# Side-chain replacements in a minibinder for a DinB family protein

The target was a DinB family protein from Paenibacillus.

Target sequence: MKASALLSQAEVVRAITLQAVESMREEEADVQPEGFNNTIRWHLGHIYLVQERLAFHYAGFPVDVPPSYIDLFGNGTKPSDWTVEPPSLAELGVRLQEQPGRIRTLLGEKLLEPPAIPFQRFNGKLDTIGAIVGYSLYHEGLHMAAIKQLKKSFMPQQLQ

Starting binder sequence: GIESYQEAIEFARELNSEALDQLDEKMKEELAEYYSEFSTEELEAKLERLYARGKEILEALKNGEPEGDIDDVIEEAANLAIQIFFIAKELKSR

Predicted complex (target, then binder):
Amino acid sequence: MKASALLSQAEVVRAITLQAVESMREEEADVQPEGFNNTIRWHLGHIYLVQERLAFHYAGFPVDVPPSYIDLFGNGTKPSDWTVEPPSLAELGVRLQEQPGRIRTLLGEKLLEPPAIPFQRFNGKLDTIGAIVGYSLYHEGLHMAAIKQLKKSFMPQQLQ
Amino acid sequence: GIESYQEAIEFARELNSEALDQLDEKMKEELAEYYSEFSTEELEAKLERLYARGKEILEALKNGEPEGDIDDVIEEAANLAIQIFFIAKELKSR
Repeated sequence: MKASALLSQAEVVRAITLQAVESMREEEADVQPEGFNNTIRWHLGHIYLVQERLAFHYAGFPVDVPPSYIDLFGNGTKPSDWTVEPPSLAELGVRLQEQPGRIRTLLGEKLLEPPAIPFQRFNGKLDTIGAIVGYSLYHEGLHMAAIKQLKKSFMPQQLQ
Repeated sequence: GIESYQEAIEFARELNSEALDQLDEKMKEELAEYYSEFSTEELEAKLERLYARGKEILEALKNGEPEGDIDDVIEEAANLAIQIFFIAKELKSR
């Protein structure tokens, strides 16, 4: 995949994520219907946190992660365990909106380079920084699907 | 249970030492400051829950019976190791 196509795809995927929550009220982001372990706020924070790791950490760059995000949105966390106030949708929205531009600025000329820290999934090595960024778009898609299911669960008139 | 905070620190390294070793110095400082804002009671409750989960993961990995995708389990272990390490260090320093 050419570098420009990958960066455009990252921007499109993120725009779709942001559009899905564009009109959401703060209280709706914390709805946890029966059968769901997480909320929309959790998924948005998790998308951001994991993208910082996949795009920047493995490339050898510092991540821009508030320490509370590890406590709130890291793998294995859930809203029922929270003991501090999570970030607002406005804060998450700003971070999520700015993140693709940071990827383009810092990594745009490095996507064919090997990562500084090896990354492997399912016996497959992702041997370039760009391959790991590509995997991150799949990861975002999984959580975007969860966001859509959450919305459907408490907004039943929202068909398609 | 946890027998001492030093034991929890050592457990965090057993759980995922790479996650701890890969943290940059700025993130280490920020995590230490973040957990310093919690009461001892809050930190002890967090540590007990996280330590119990960490033991479940480590036992499952040792028995060859990881929960679901092993890569996801390793990533959970990484996040737990970071949380346990910095909480236990804060508690030990008090």

All structures were predicted, and every effect on binding was computed from those models rather than measured.

Round 1. The first replacements in the binder were Glu30→Met + Phe38→Tyr. Glu30, in helix 3, had rested against target Pro67, and the loop residue Phe38 against target Val84. On a quick pass through the predictions, the pair seemed to hurt binding badly. Met30 and Tyr38 kept those contacts, and the tyrosine added hydrogen bonds to target Asp71 and Thr83, so the contacts did not explain the loss. The starting design remained the parent sequence, the base for the next round.

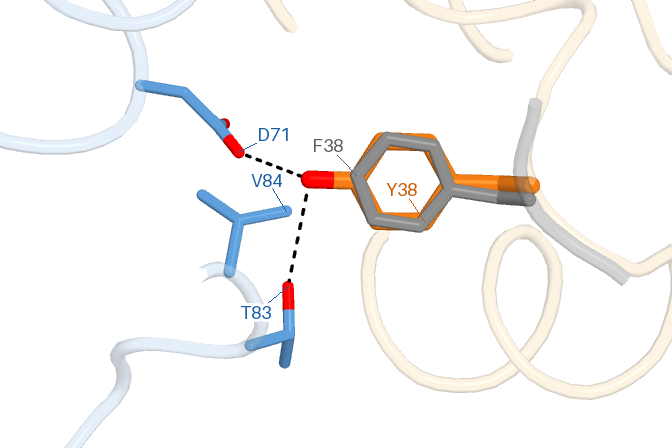
Binder Phe38→Tyr beside target Asp71, Thr83 and Val84, with the old side chain gray, the new one orange and the target's residues blue. Only one of the repeated predictions is pictured each time, with dashes for its possible hydrogen bonds; a bond that most other predictions lack is treated as absent in the text.

Round 2. Glu30→Ile + Tyr35→Lys altered binder helix 3, where Glu30 had touched target Pro67 and Tyr35 had leaned on and hydrogen-bonded to target Asp71. Engineered into the parent sequence, the pair greatly loosened predicted binding. The variant could not be placed reliably on the target. Lysine might have complemented the aspartate's charge, but it lacks the ring that probably held Tyr35 in position; Ile30 may also have contributed. Neither was kept.

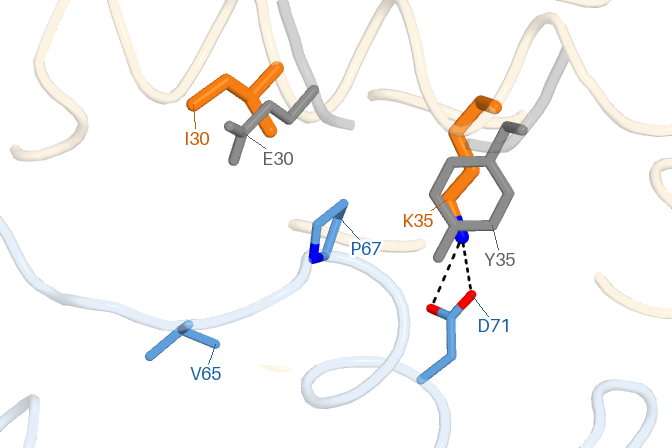
Binder Glu30→Ile + Tyr35→Lys with target Val65, Pro67 and Asp71.

Round 3. Next came Met27→Ile + Asp71→Asn. Binder Met27, in helix 3, had lain against target Val65, while the binder's own Asp71, in helix 5, had touched target Arg121 and hydrogen-bonded to the backbone of target Phe122. As a result of the pair, predicted affinity was neither gained nor lost. Ile27 met target Val63 instead, and Asn71 hydrogen-bonded to target Arg121, suggesting an exchange of contacts of similar worth. The parent sequence was retained.

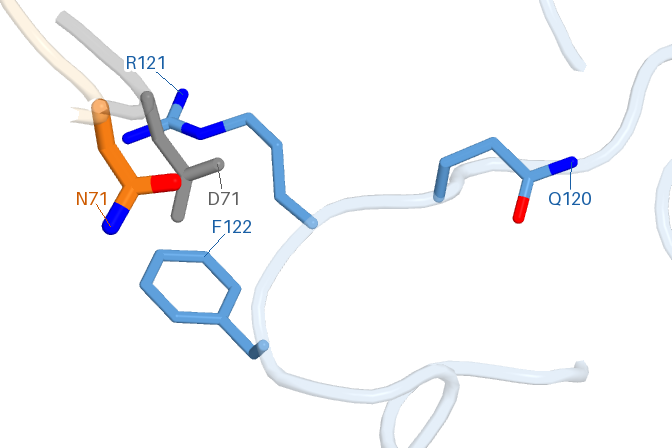
Binder Asp71→Asn with target Gln120, Arg121 and Phe122.

Round 4. The binder received Gln22→Asn + Glu30→Gln. Gln22, in helix 2, had touched target His57 and Ile117, with a hydrogen bond to the histidine, and Glu30 had touched target Pro67. The predicted outcome for binding was an improvement. The shorter Asn22 kept only the Ile117 contact, Gln30 stayed on Pro67, and binder Glu75 gained a salt bridge to target Arg53. A neutral amide may be easier to bury against proline than a carboxylate, though neither replacement was tested alone. Both entered the parent sequence.

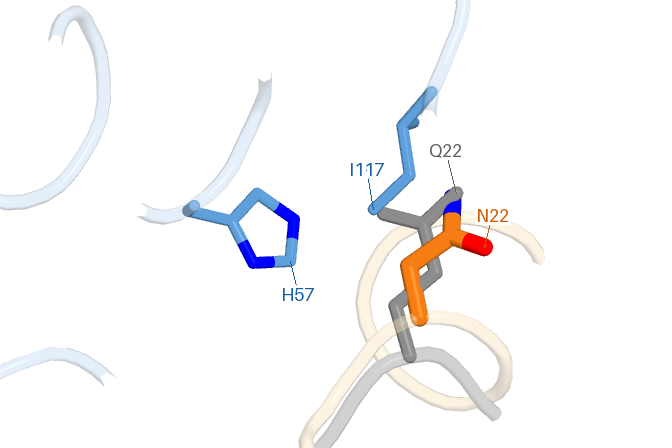
Binder Gln22→Asn with target His57 and Ile117.

Round 5. Glu76→Asp shortened a side chain in binder helix 5 that had lain against the target's loop residues Asn75 and Gly76. This replacement was noted to weaken predicted affinity. Asp76 kept both contacts and added a hydrogen bond to the Gly76 backbone, so the contacts offered no clear cause. Aspartate's poorer fit to helices was one possibility. Glu76 stayed.

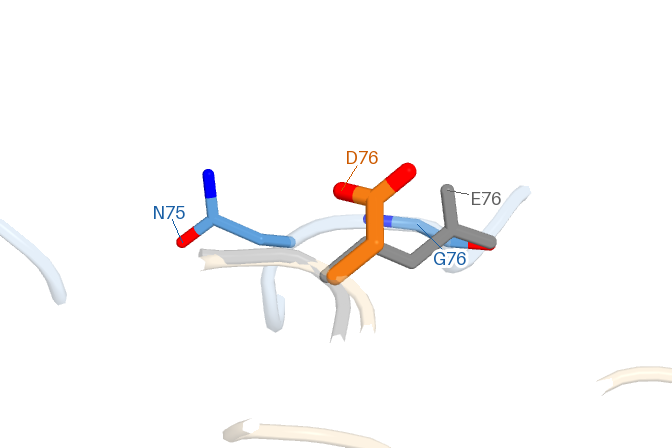
Binder Glu76→Asp with target Asn75 and Gly76.

Round 6. In Met27→Leu + Pro66→Ile, the binder's methionine had contacted target Val65, while its loop proline had no consistent partner on the target. Set against the parent sequence, the variant proved superior in predicted binding. Leu27 only grazed target Val63, Val65 and Pro67, and Ile66 made no lasting contact, leaving the gain unexplained by the interface. Either might have helped the binder's own fold. Both were carried forward.

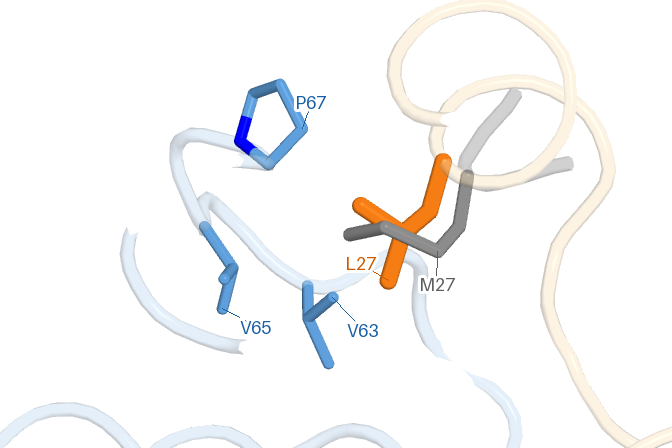
Binder Met27→Leu with target Val63, Val65 and Pro67.

Round 7. Asn79→Glu put a charge in binder helix 5, where the asparagine had hydrogen-bonded to the backbone of target Ile70 and touched target Gly74. At a glance, the replacement appeared to hurt modelled binding severely. Glu79 formed a salt bridge with target Arg53 and a hydrogen bond to the backbone of target Asn75, but binder Leu31 lost target Ile70, and binder Arg49 lost its salt bridge to target Asp81. Accommodating the longer, charged side chain may have shifted the binder away from more valuable contacts. Asn79 was retained.

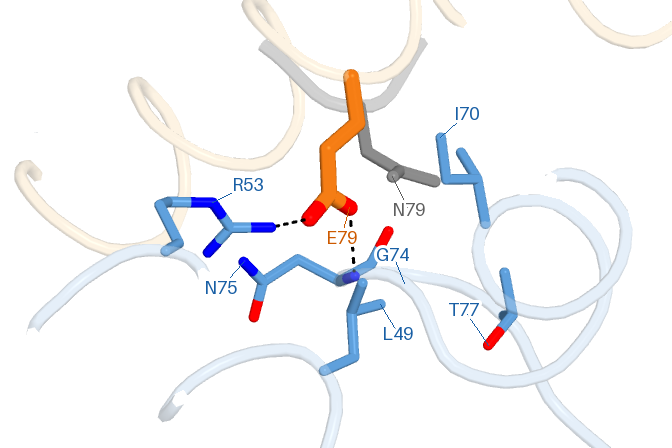
Binder Asn79→Glu with target Arg53, Ile70, Gly74 and Asn75.

Round 8. Gln83→Arg changed a residue in binder helix 5 that had hydrogen-bonded to target Asp71. Built into the parent sequence, it tightened predicted binding. Arg83 formed a salt bridge with that aspartate and lay against both it and target Ile70. Arginine probably suited the site because its long stem could cover the isoleucine while its charged tip paired with the acid. It joined the parent sequence.

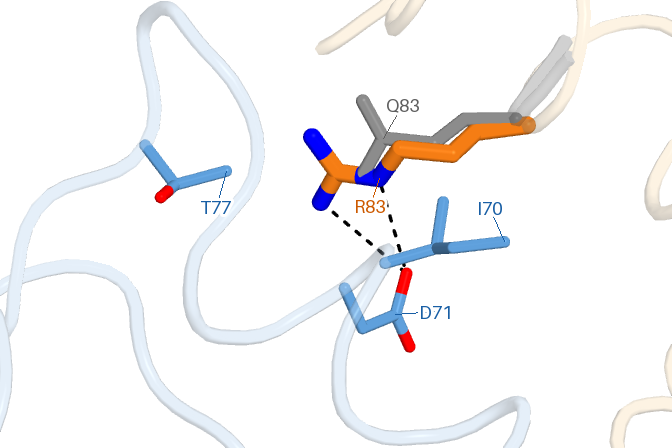
Binder Gln83→Arg with target Ile70, Asp71 and Thr77.

Round 9. The next pair was Asp24→Trp + Arg83→Lys. The binder's loop residue Asp24 had touched target Pro62, and Arg83 had engaged target Ile70 and Asp71. As a result of these replacements, much predicted affinity was lost. Trp24 found no stable partner, and Lys83 kept the Ile70 contact without the salt bridge. Positive charge alone may not have substituted for arginine's reach and broad hydrogen-bonding tip, although the tryptophan could have shared the blame. Both were dropped.

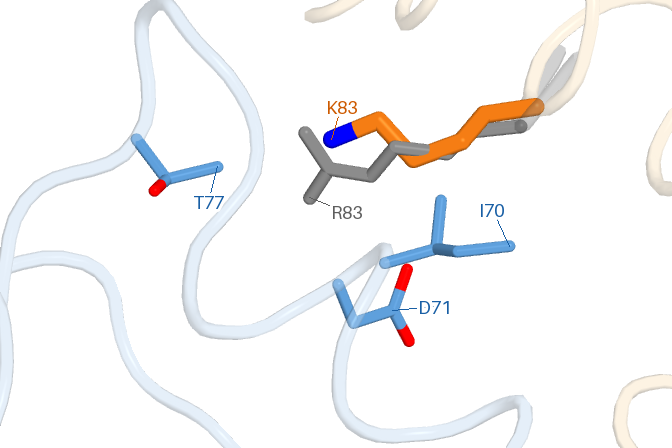
Binder Arg83→Lys with target Ile70, Asp71 and Thr77.

Round 10. The binder was given Leu15→Phe + Asn79→Leu. Leu15, in helix 1, had made no regular target contact, whereas Asn79 had bonded to the backbone of target Ile70 and touched target Gly74. The computed outcome for binding was essentially no change. Phe15 also lacked a partner, and Leu79 nestled against target Arg53, Ile70 and Gly74, while binder Leu27 and Leu31 lost touch with Ile70. New packing may have offset the lost contacts and hydrogen bond. The parent sequence stood.

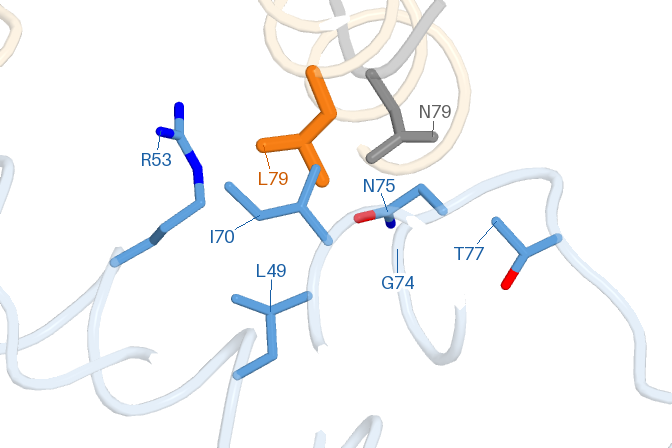
Binder Asn79→Leu with target Arg53, Ile70 and Gly74.

Round 11. Gln30→His + Arg83→Tyr placed rings where binder Gln30 had met target Pro67 and Arg83 had met target Ile70 and Asp71. The pair was noted to weaken predicted affinity sharply. No dependable bound arrangement emerged from which to read new contacts. Tyrosine's inability to replace the salt bridge was a plausible cause, but the effect of His30 could not be separated. Neither was adopted.

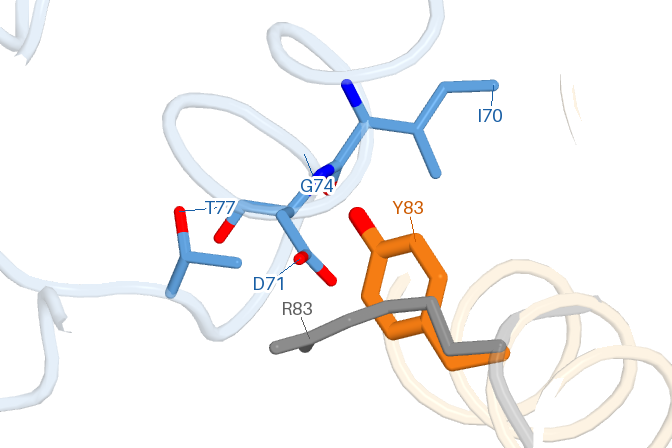
Binder Arg83→Tyr, laid onto the earlier design's pose, with target Ile70, Asp71, Gly74 and Thr77.

Round 12. Arg83→Ala trimmed away the binder side chain that had covered target Ile70 and paired with target Asp71. Compared with the parent sequence, the variant was far inferior in predicted binding. Ala83 held no steady contact, binder Leu27 and Leu31 came away from target Ile70, and binder Tyr35 no longer pressed on target Asp71. This single replacement isolated the arginine's contribution and suggested that it also steadied neighbouring contacts. Arg83 stayed.

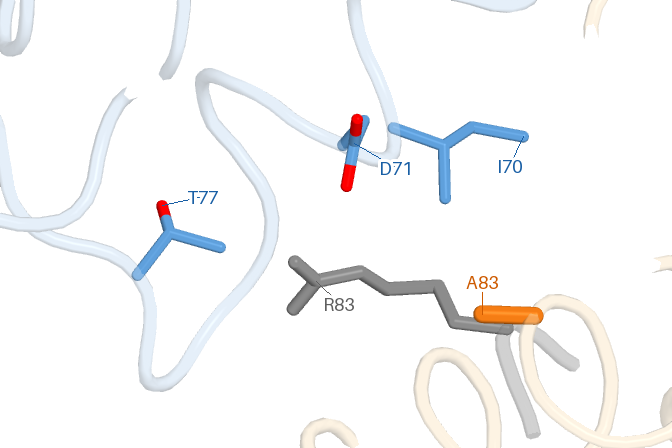
Binder Arg83→Ala with target Ile70, Asp71 and Thr77.

Round 13. Tyr34→Glu changed a residue in binder helix 3 that had spanned target Pro67, Ser68 and Asp71 and hydrogen-bonded to the aspartate. A quick look at the prediction suggested serious harm to binding. The models gave no trustworthy placement of the binder. Glutamate probably failed on two counts, removing a broad packing surface and bringing a negative charge near the target's acid. Tyr34 was kept.

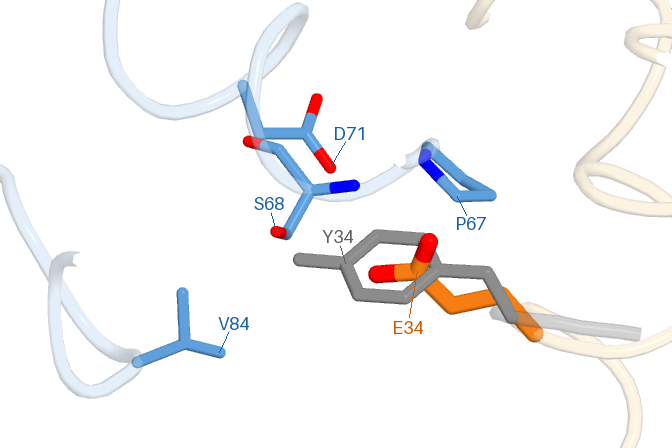
Binder Tyr34→Glu with target Pro67, Ser68, Asp71 and Val84.

Round 14. Tyr34→Lys + Asp71→Trp replaced the binder tyrosine lying across target Pro67, Ser68 and Asp71, along with the binder aspartate touching target Arg121. Introduced into the parent sequence, the pair loosened predicted binding drastically. The binder's position on the target became uncertain. Given the previous round, loss of the tyrosine seemed a likely cause, though the bulky tryptophan could not be cleared. Both were discarded.

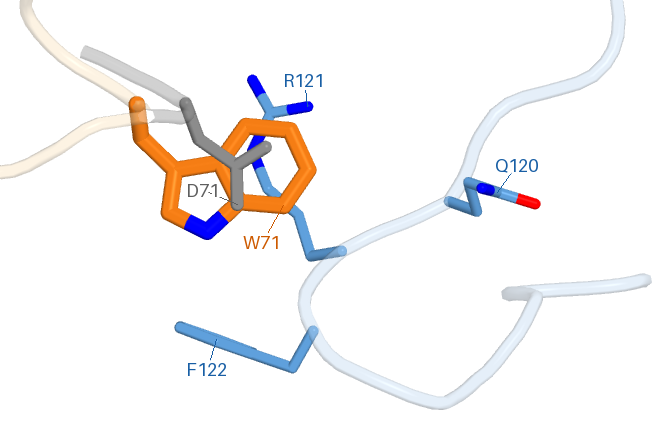
Binder Asp71→Trp, laid onto the earlier design's pose, with target Gln120, Arg121 and Phe122.

Round 15. Asn22→Gln + Glu75→Gln came next. Binder Asn22 had touched target Ile117, and Glu75, in helix 5, had formed salt bridges with target Arg53 and Arg121 while resting on target Asn75. With these replacements, predicted affinity neither rose nor fell appreciably. Gln22 merely brushed target His57 and Ile117, and Gln75 kept only Asn75. Binder Asp71 gained a salt bridge to target Arg121, which may have compensated. The parent sequence was left as it was.

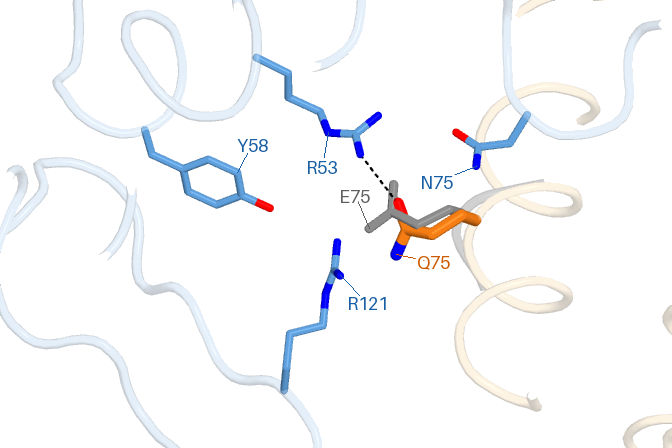
Binder Glu75→Gln with target Arg53, Tyr58, Asn75 and Arg121.

Round 16. A single change, Glu75→Asp, shortened the binder side chain that had reached target Arg53, Asn75 and Arg121. The expected outcome for binding was little or no change. Asp75 retained the Asn75 contact and the Arg121 salt bridge but lost Arg53, implying that this last pairing contributed little. Glu75 remained.

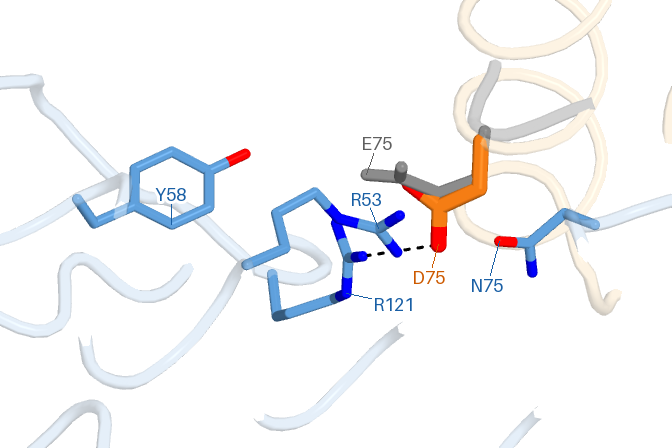
Binder Glu75→Asp with target Arg53, Tyr58, Asn75 and Arg121.

Round 17. Asp71→Tyr + Glu75→His exchanged two binder acids for rings. Both had contacted target Arg121, and Glu75 had also engaged target Arg53 and Asn75. The pair was noted to leave predicted affinity about as it was. Both rings lay against Arg121, His75 also touched Asn75, and binder Asp69 picked up a salt bridge to Arg121. That arginine apparently accepted several kinds of partner. Neither replacement was taken forward.

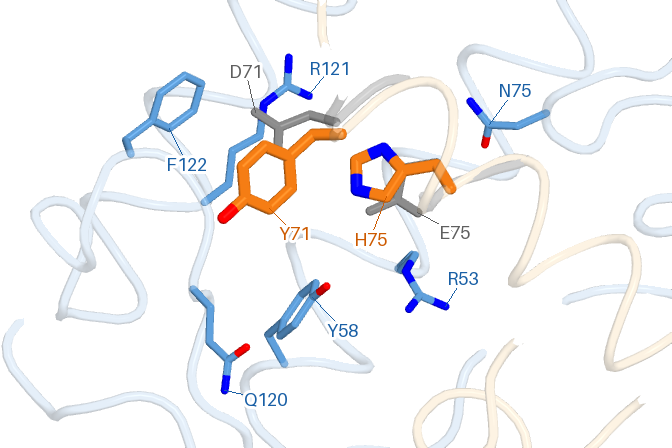
Binder Asp71→Tyr + Glu75→His with target Arg53, Asn75, Arg121 and Phe122.

Round 18. Tyr34→Arg + Arg83→Pro changed two binder partners of target Asp71, which had also covered target Pro67, Ser68 and Ile70 between them. Set against the parent sequence, the variant showed greatly inferior predicted binding. No convincing complex was obtained. Arg34 presumably could not reproduce the tyrosine's packing, while proline removed the charge at position 83 and may have distorted helix 5; their shares were unknown. Both were rejected.

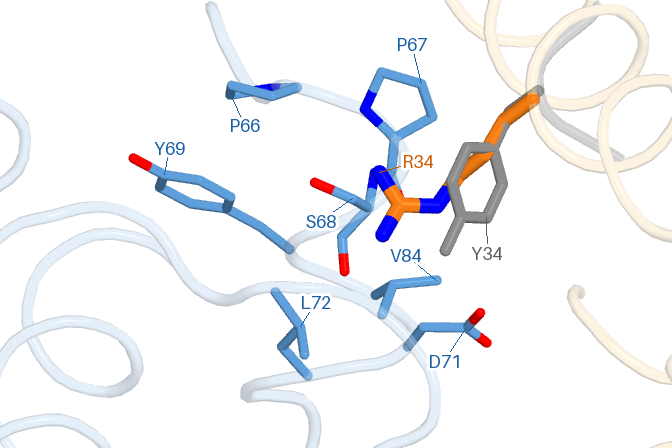
Binder Tyr34→Arg, laid onto the earlier design's pose, with target Pro67, Ser68, Asp71 and Val84.

The best design was the parent sequence established in round 8, carrying Gln22→Asn + Met27→Leu + Glu30→Gln + Pro66→Ile + Gln83→Arg. Its predicted binding was far better than that of the starting design, and its interface was modelled with confidence.

Final binder sequence: GIESYQEAIEFARELNSEALDNLDEKLKEQLAEYYSEFSTEELEAKLERLYARGKEILEALKNGEIEGDIDDVIEEAANLAIRIFFIAKELKSR

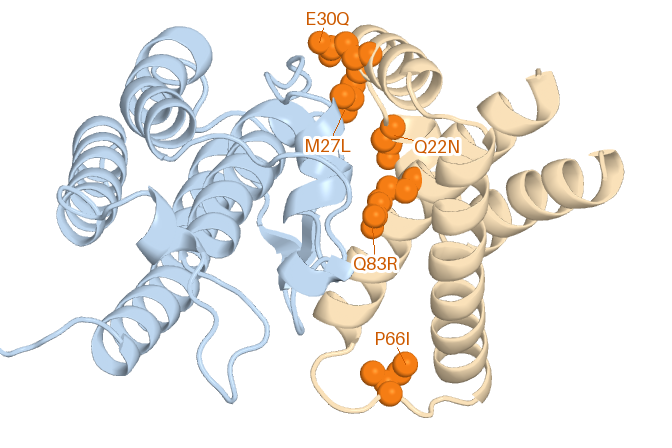
The whole final complex, with the target pale blue, the binder pale orange and the side chains that differ from the start as orange spheres.

The predictions favored a binder built around target Asp71 and the adjacent nonpolar surface of Pro67 and Ile70. Binder Tyr34 and Tyr35 hydrogen-bonded to that aspartate, Lys46 and Arg83 formed salt bridges with it, and Leu27, Gln30 and Leu31 covered the nonpolar patch. Single replacements gave the firmest support to tyrosine at position 34 and arginine at 83, each combining packing with a polar bond. Support for Tyr35, Asn22, Leu27, Gln30 and Ile66 came only from pairs. Leu31, Lys46 and Arg49, the partner of target Asp81, were never varied.

The predictions were more permissive near target Arg121, where binder positions 71 and 75 accepted acids, amides and some rings. They favored glutamate over aspartate at binder position 76, and an uncharged residue, asparagine or leucine, at 79. The changes to avoid were charged residues in place of Tyr34 and probably Tyr35, glutamate at 79, and loss of Arg83. Extra hydrogen bonds or salt bridges did not by themselves improve predicted binding, so the contacts around target Ile70 and Asp71 were the ones to protect first.